Q: The target is ribonuclease VapC: MIVVDASAAVHLALRDALPRLGPHDAVAPSLLWSETTSAIRHLAWRGDLEQELAERTVRALAEAPIRREPPSSLSLDALRVAARLGWVRTYDAEYLALAERLEVPLLTLDARLSRTARELVGLVPPDSI

The starting nanobody, numbered sequentially, is: EVQLQESGGGLVQAGGSLRLSCAASGSLSDFLLVGWYRQAPGKQREVVAVIFNFGMINYVDSVKGRFTISRDNAKNTVYLQMNSLKPEDTAVYYCNVLRFPNVPVGEWGKGTLVTVSS

A: All structures and binding effects here are computed predictions, not measurements.

Q: The first step is p.Leu32Phe+p.Leu33Phe+p.Phe100Tyr. The binder's CDR1 residues Leu32 and Leu33 rest against target Leu43 and Asp48, and CDR3's Phe100 against target Ser7. Is this likely to harm binding?

A: Yes, likely very harmful. No reliable pose emerges. The larger side chains may together crowd the interface.

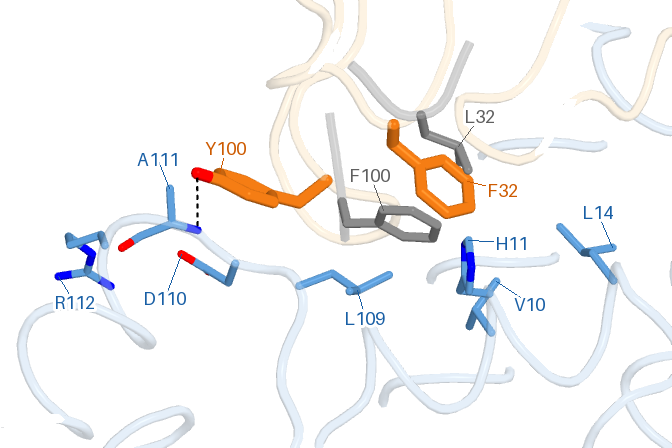
Substitutions p.Phe100Tyr+p.Leu32Phe near target His11, Leu14 and Asp110, with old side chains gray, new ones orange and target residues blue. These views use one predicted model apiece and draw its polar contacts as dashes; only those that persist from model to model count as bonds in the text.

Q: Can p.Leu32Arg+p.Phe54Ser out-bind the current lead, still the starting design? Leu32 touches target Leu43, and CDR2's Phe54 covers target His11, Leu14 and Arg15.

A: No, it is predicted to fall far short, with no dependable placement. Both substitutions are polar, which probably sacrifices hydrophobic packing.

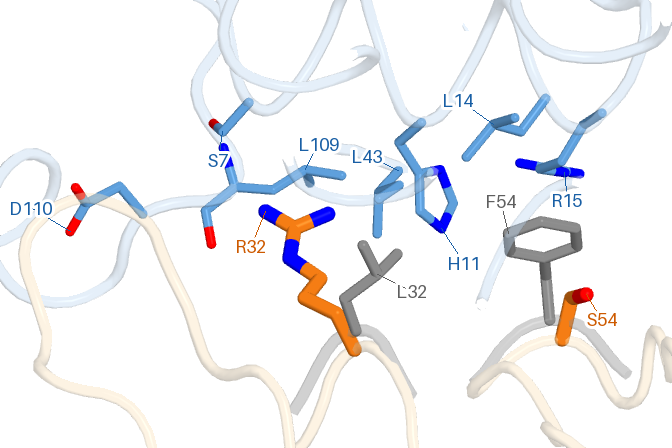
Substitutions p.Phe54Ser+p.Leu32Arg, overlaid on the lead's pose, near target His11, Leu14 and Arg15.

Q: Leu33 meets target Asp48, CDR2's Asn58 hydrogen-bonds to that residue's backbone, and CDR3's Leu98 lies against target Leu43 and Arg46. Is p.Leu33Ile+p.Asn58Asp+p.Leu98Val a stronger binder than the current lead?

A: No, predicted to be much weaker. Its pose is uncertain, but acidic target Asp48 and Glu50 might repel the new aspartate.

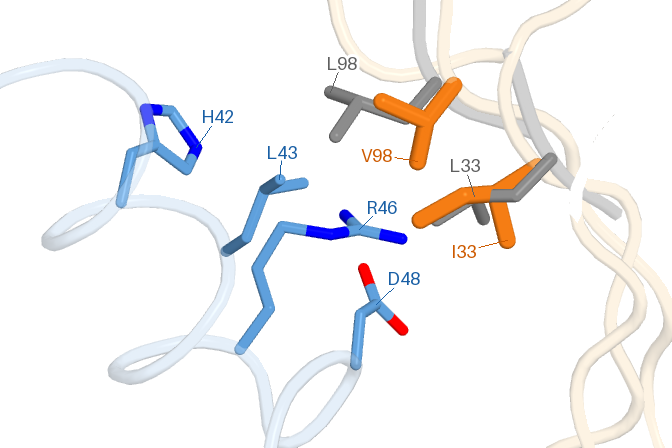
Substitutions p.Leu98Val+p.Leu33Ile beside target Leu43, Arg46 and Asp48.

Q: In p.Phe54Arg+p.Tyr59Leu+p.Asn102Trp, the ring over target His11, Leu14 and Arg15 is replaced. CDR2's Tyr59 has no stable contact, and CDR3's Asn102 grazes the target helix around Ala39. Tighter, looser or the same?

A: Far looser, as modelled, with no settled pose. Arg54 might repel target Arg15, and tryptophan may not fit.

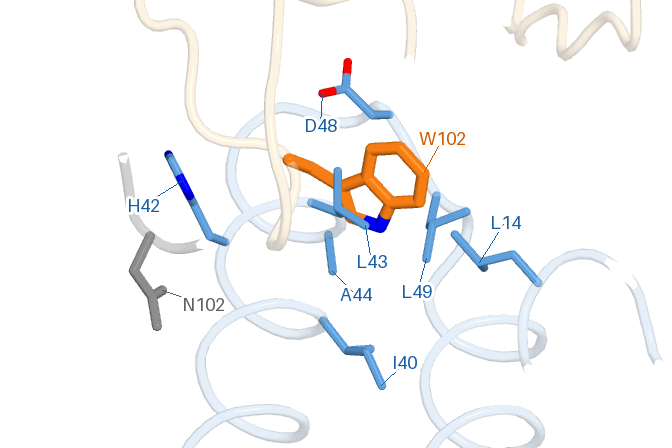
Substitution p.Asn102Trp, overlaid on the lead's pose, with target His42 and Leu43.

Q: I need a binder at least as good as the current lead. Does p.Met56Phe+p.Val105Pro clear that bar? CDR2's Met56 brushes target Leu14, Leu49 and Leu53, and CDR3's Val105 skims target His42 and Arg46.

A: No, it is expected to fall far short and cannot be placed reliably. Such light contacts don't explain this, though proline might distort CDR3.

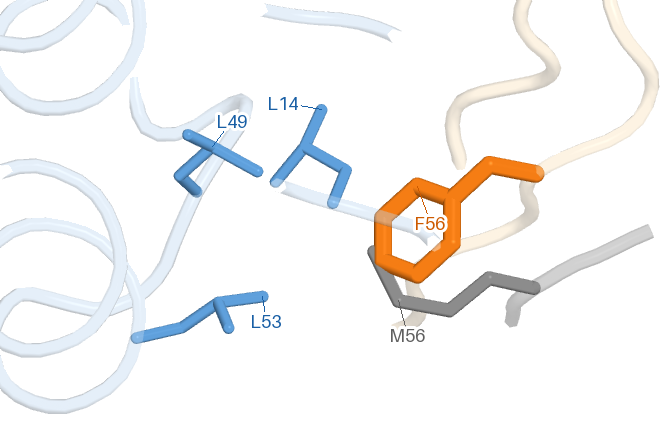
Substitution p.Met56Phe among target Leu14, Leu49 and Leu53.

Q: Is p.Leu32Ser+p.Val50Ala+p.Asn58Trp likely to harm binding? Leu32 contacts target Leu43, while CDR2's Val50 and Asn58 both engage target Asp48.

A: Yes, likely severely. No convincing complex forms. Serine and alanine presumably leave gaps, and tryptophan may forfeit asparagine's hydrogen bond.

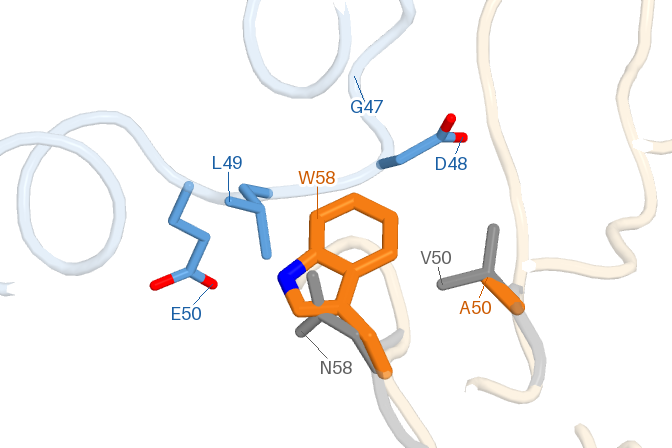
Substitutions p.Asn58Trp+p.Val50Ala, overlaid on the lead's pose, beside target Gly47 to Glu50.

Q: Can p.Leu32Ile+p.Asn58Gly+p.Asn96Thr out-bind the current lead? It alters the partners of target Leu43 and the Asp48 backbone, plus CDR3's Asn96, which just reaches target Arg46.

A: No, it falls far short in the prediction, its pose unresolved. Glycine has no side chain to offer the target loop, which may contribute.

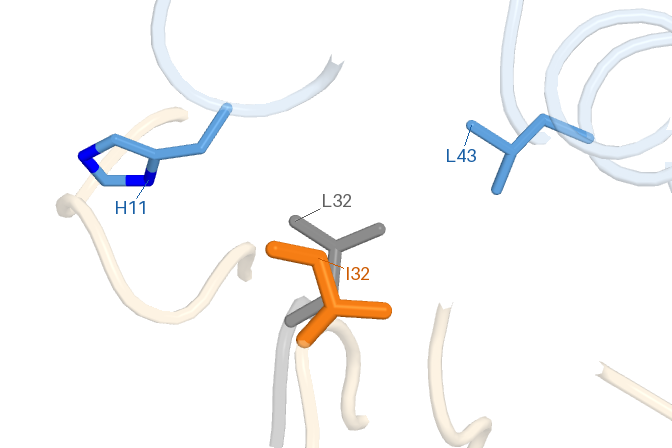
Substitution p.Leu32Ile near target His11 and Leu43.

Q: Is p.Asn58Arg+p.Pro101Glu a stronger binder? Asn58 bonds to the backbone of target Asp48, and CDR3's Pro101 sits against target Ala39.

A: Yes, predicted to be stronger, and it becomes the current lead. Arg58 hydrogen-bonds to the backbone of target Gly47 and forms a salt bridge with Glu50. Glu101 lies against target Asp110, an awkward pairing of like charges, so arginine seems the likelier contributor, though neither substitution is tested alone.

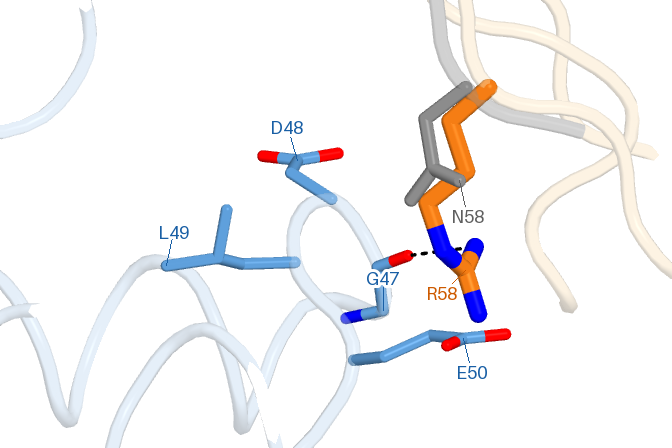
Substitution p.Asn58Arg beside target Gly47, Asp48 and Glu50.

Q: Leu32 leans on target Leu43, Asn102 now has no lasting contact, and the backbone of CDR3's Pro104 bonds to target His42. Give a verdict on p.Leu32Phe+p.Asn102Gly+p.Pro104Leu: tighter, looser or the same?

A: Much tighter, as computed, and all three carry forward. Phe32 spans target His11, Leu14 and Leu43, Gly102's backbone bonds to target Asp110, and Leu104 covers target Ala39, His42 and Leu43. Phe100 shifts from target His11 onto Val10, Ala39 and Asp110, while Val50 and Met56 lose some packing. Adding glycine and removing proline may let CDR3 settle as the larger hydrophobic side chains fill space.

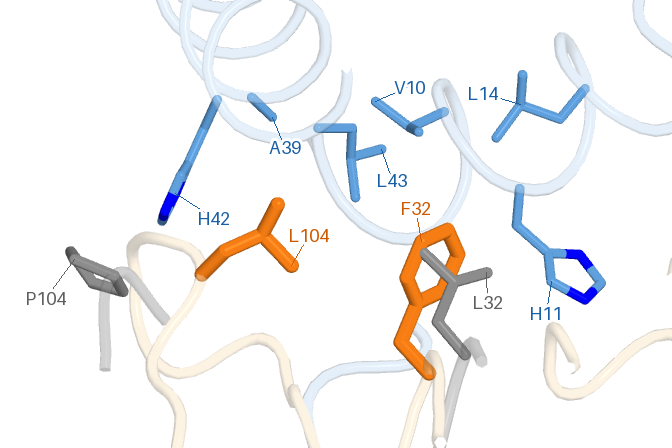
Substitutions p.Leu32Phe+p.Pro104Leu with target His11, Leu14, His42 and Leu43.

Q: Does p.Asn53Ser+p.Met56Arg+p.Gly106Asp at least match this lead? CDR2's Asn53 hydrogen-bonds to target His11, Met56 grazes target Leu49, and CDR3's Gly106 has no regular partner.

A: Yes, it roughly matches in predicted binding, but is not kept. Ser53 scarcely reaches target His11. Meanwhile Arg56 bonds to the backbone of target Leu14, Asp106 forms a salt bridge with target Arg46, and Phe52 meets target Asp48. These gains may offset the lost hydrogen bond.

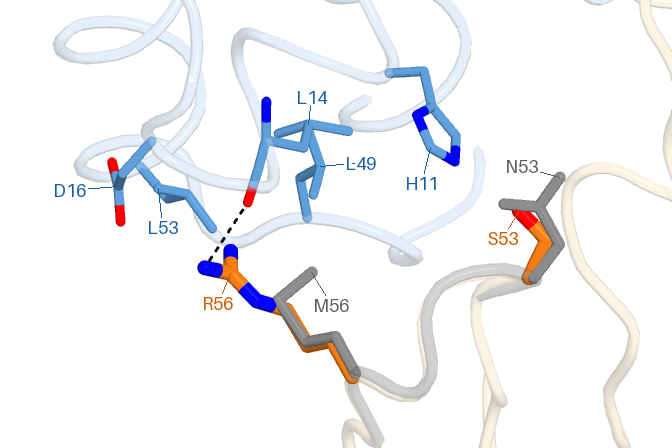
Substitutions p.Met56Arg+p.Asn53Ser near target His11, Leu14 and Leu49.

Q: Is p.Arg58Lys+p.Asn96Leu+p.Leu104Tyr likely to be harmful? Arg58 runs along target Gly47 to Glu50, Asn96 now hydrogen-bonds to target Arg46, and Leu104 covers target Ala39, His42 and Leu43.

A: Yes, likely very harmful, leaving no trustworthy pose. Lysine keeps the charge but may miss arginine's broader hydrogen bonding, Leu96 has no polar side chain, and tyrosine may be too large.

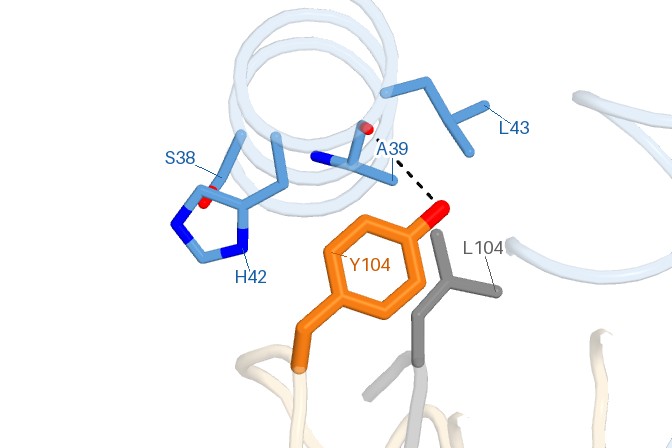
Substitution p.Leu104Tyr beside target Ala39, His42 and Leu43.

Q: Can p.Phe52Val+p.Gly102Ala+p.Leu104Tyr out-bind the current lead? CDR2's Phe52 touches target Leu14 and Leu49, Gly102 bonds to target Asp110, and Leu104 sits on the target's His42 helix.

A: No, it is predicted to fall far short, without a clear pose. Tyr104 is again suspect, but losing a ring or glycine's flexibility could matter as much.

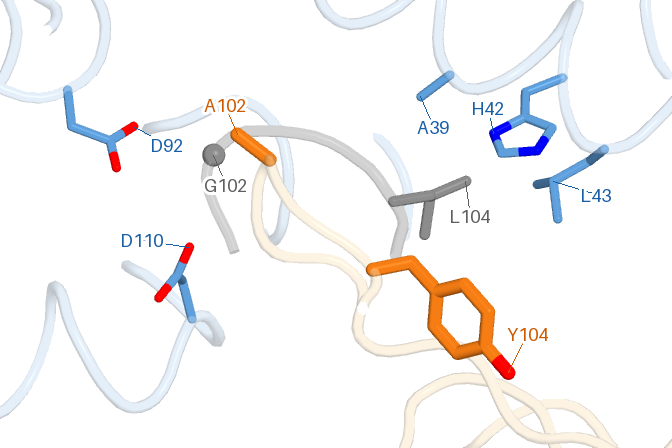
Substitutions p.Leu104Tyr+p.Gly102Ala, overlaid on the lead's pose, near target His42 and Asp110.

Q: CDR1's Phe31 and CDR3's Gly106 make no consistent contact, and Leu98 rests on target Arg46. Is p.Phe31Ala+p.Leu98Lys+p.Gly106Asp a stronger binder?

A: Yes, modelled as stronger, making it the current lead. Lys98 stays against target Arg46 despite their like charges and forms a salt bridge with Asp48. Asp106 pairs with target Arg46 and hydrogen-bonds to His42, while Ala31 has no steady partner. Binder Tyr37 and Asn96 lose their hydrogen bonds to target Arg46, and Phe32 leaves target Leu43, but the new charge pairs plausibly outweigh that.

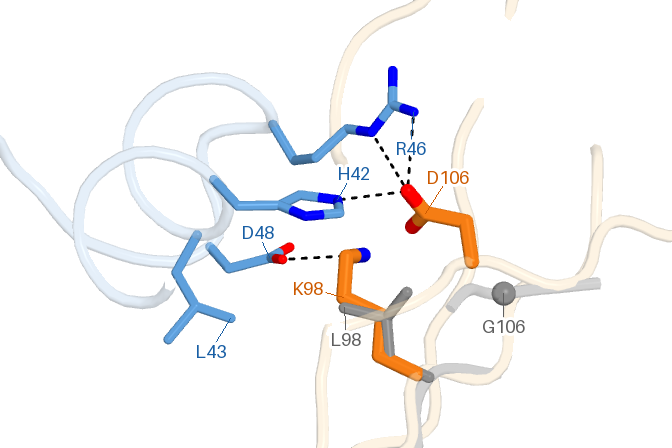
Substitutions p.Leu98Lys+p.Gly106Asp with target His42, Arg46 and Asp48.

Q: Lys98 pairs with target Asp48, Phe100 contacts target Ser7, Val10, Ala39 and Asp110, and Leu104 holds target His42 and Leu43. Is p.Lys98Asn+p.Phe100Ile+p.Leu104Arg tighter, looser or the same?

A: Far looser, by prediction. Asn98 only brushes target Arg46, Ile100 retains just target Asp110, and Arg104 finds no stable partner. Gly102 also loses its hydrogen bond. CDR3 appears to surrender much of its grip.

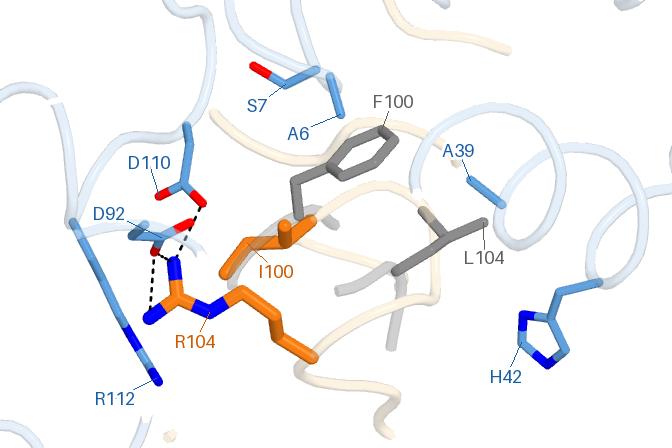
Substitutions p.Phe100Ile+p.Leu104Arg near target Ser7, Ala39, His42 and Asp110.

Q: Is p.Phe54Tyr+p.Phe100Ser+p.Gly102His at least as good as the current lead? Phe54 covers target His11, Leu14 and Arg15, while Phe100 and Gly102 share target Asp110.

A: No, it is expected to fall far short, and its placement is unclear. Serine probably cannot fill the ring's space, and histidine may strain the loop. Tyrosine's effect cannot be separated out.

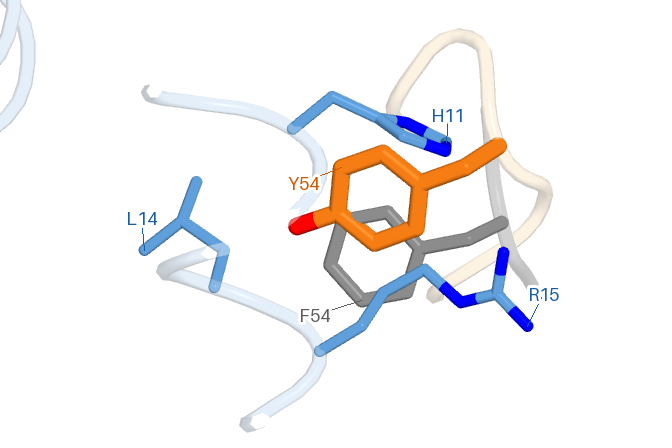
Substitution p.Phe54Tyr beside target His11, Leu14 and Arg15.

Q: Is p.Phe54Asp+p.Lys98Leu+p.Leu104Val likely to harm binding? Phe54 lies over the target's Leu14 patch, Lys98 bridges to target Asp48, and Leu104 contacts target His42 and Leu43.

A: Yes, likely by a wide margin. Asp54 gains a salt bridge with target Arg15 but leaves Leu14, Leu98 cannot pair with target Asp48, and Val104 touches target Ala39 and His42 but not Leu43. Phe32 also loses target Leu14. The new bridge apparently cannot repay these losses.

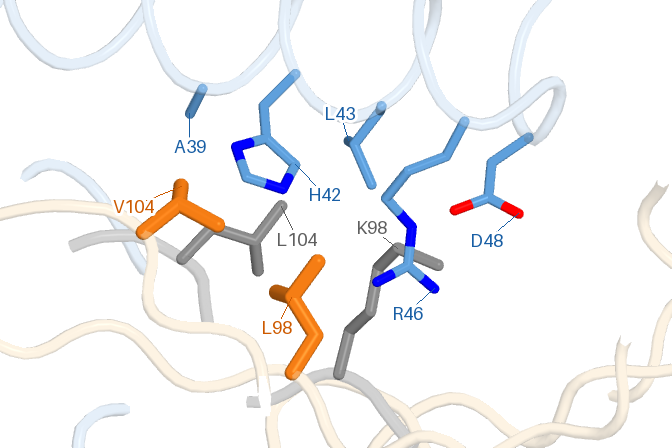
Substitutions p.Lys98Leu+p.Leu104Val near target His42, Leu43, Arg46 and Asp48.

Q: Which design is best overall?

A: The one carrying p.Phe31Ala+p.Leu32Phe+p.Asn58Arg+p.Leu98Lys+p.Pro101Glu+p.Asn102Gly+p.Pro104Leu+p.Gly106Asp. It has a confidently modelled interface and is predicted to bind far better than the start: EVQLQESGGGLVQAGGSLRLSCAASGSLSDAFLVGWYRQAPGKQREVVAVIFNFGMIRYVDSVKGRFTISRDNAKNTVYLQMNSLKPEDTAVYYCNVKRFEGVLVDEWGKGTLVTVSS

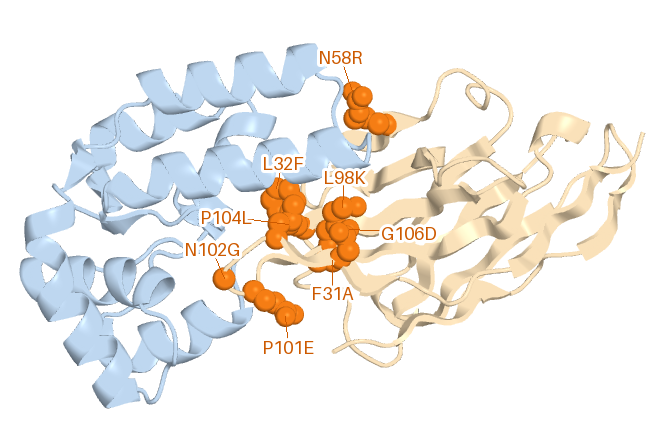
The final complex, with the target pale blue, the binder pale orange and side chains that differ from the start as orange spheres.

Q: What does this target want from a binder?

A: The predictions favor hydrophobic side chains on its helices: binder Phe32, Phe52 and Phe54 around target Leu14, Phe100 against target Val10 and Ala39, and Leu104 on target His42 and Leu43. Alongside these, they favor complementary charges, with binder Arg58, Lys98 and Asp106 facing target Glu50, Asp48 and Arg46 respectively. Binder Asn53 and the Gly102 backbone add hydrogen bonds to target His11 and Asp110.

They disfavor variants with small or charged replacements for those rings, with tyrosine, arginine or valine at binder position 104, or with alanine or histidine in place of Gly102. Every step combines substitutions, so each single-position preference remains an inference.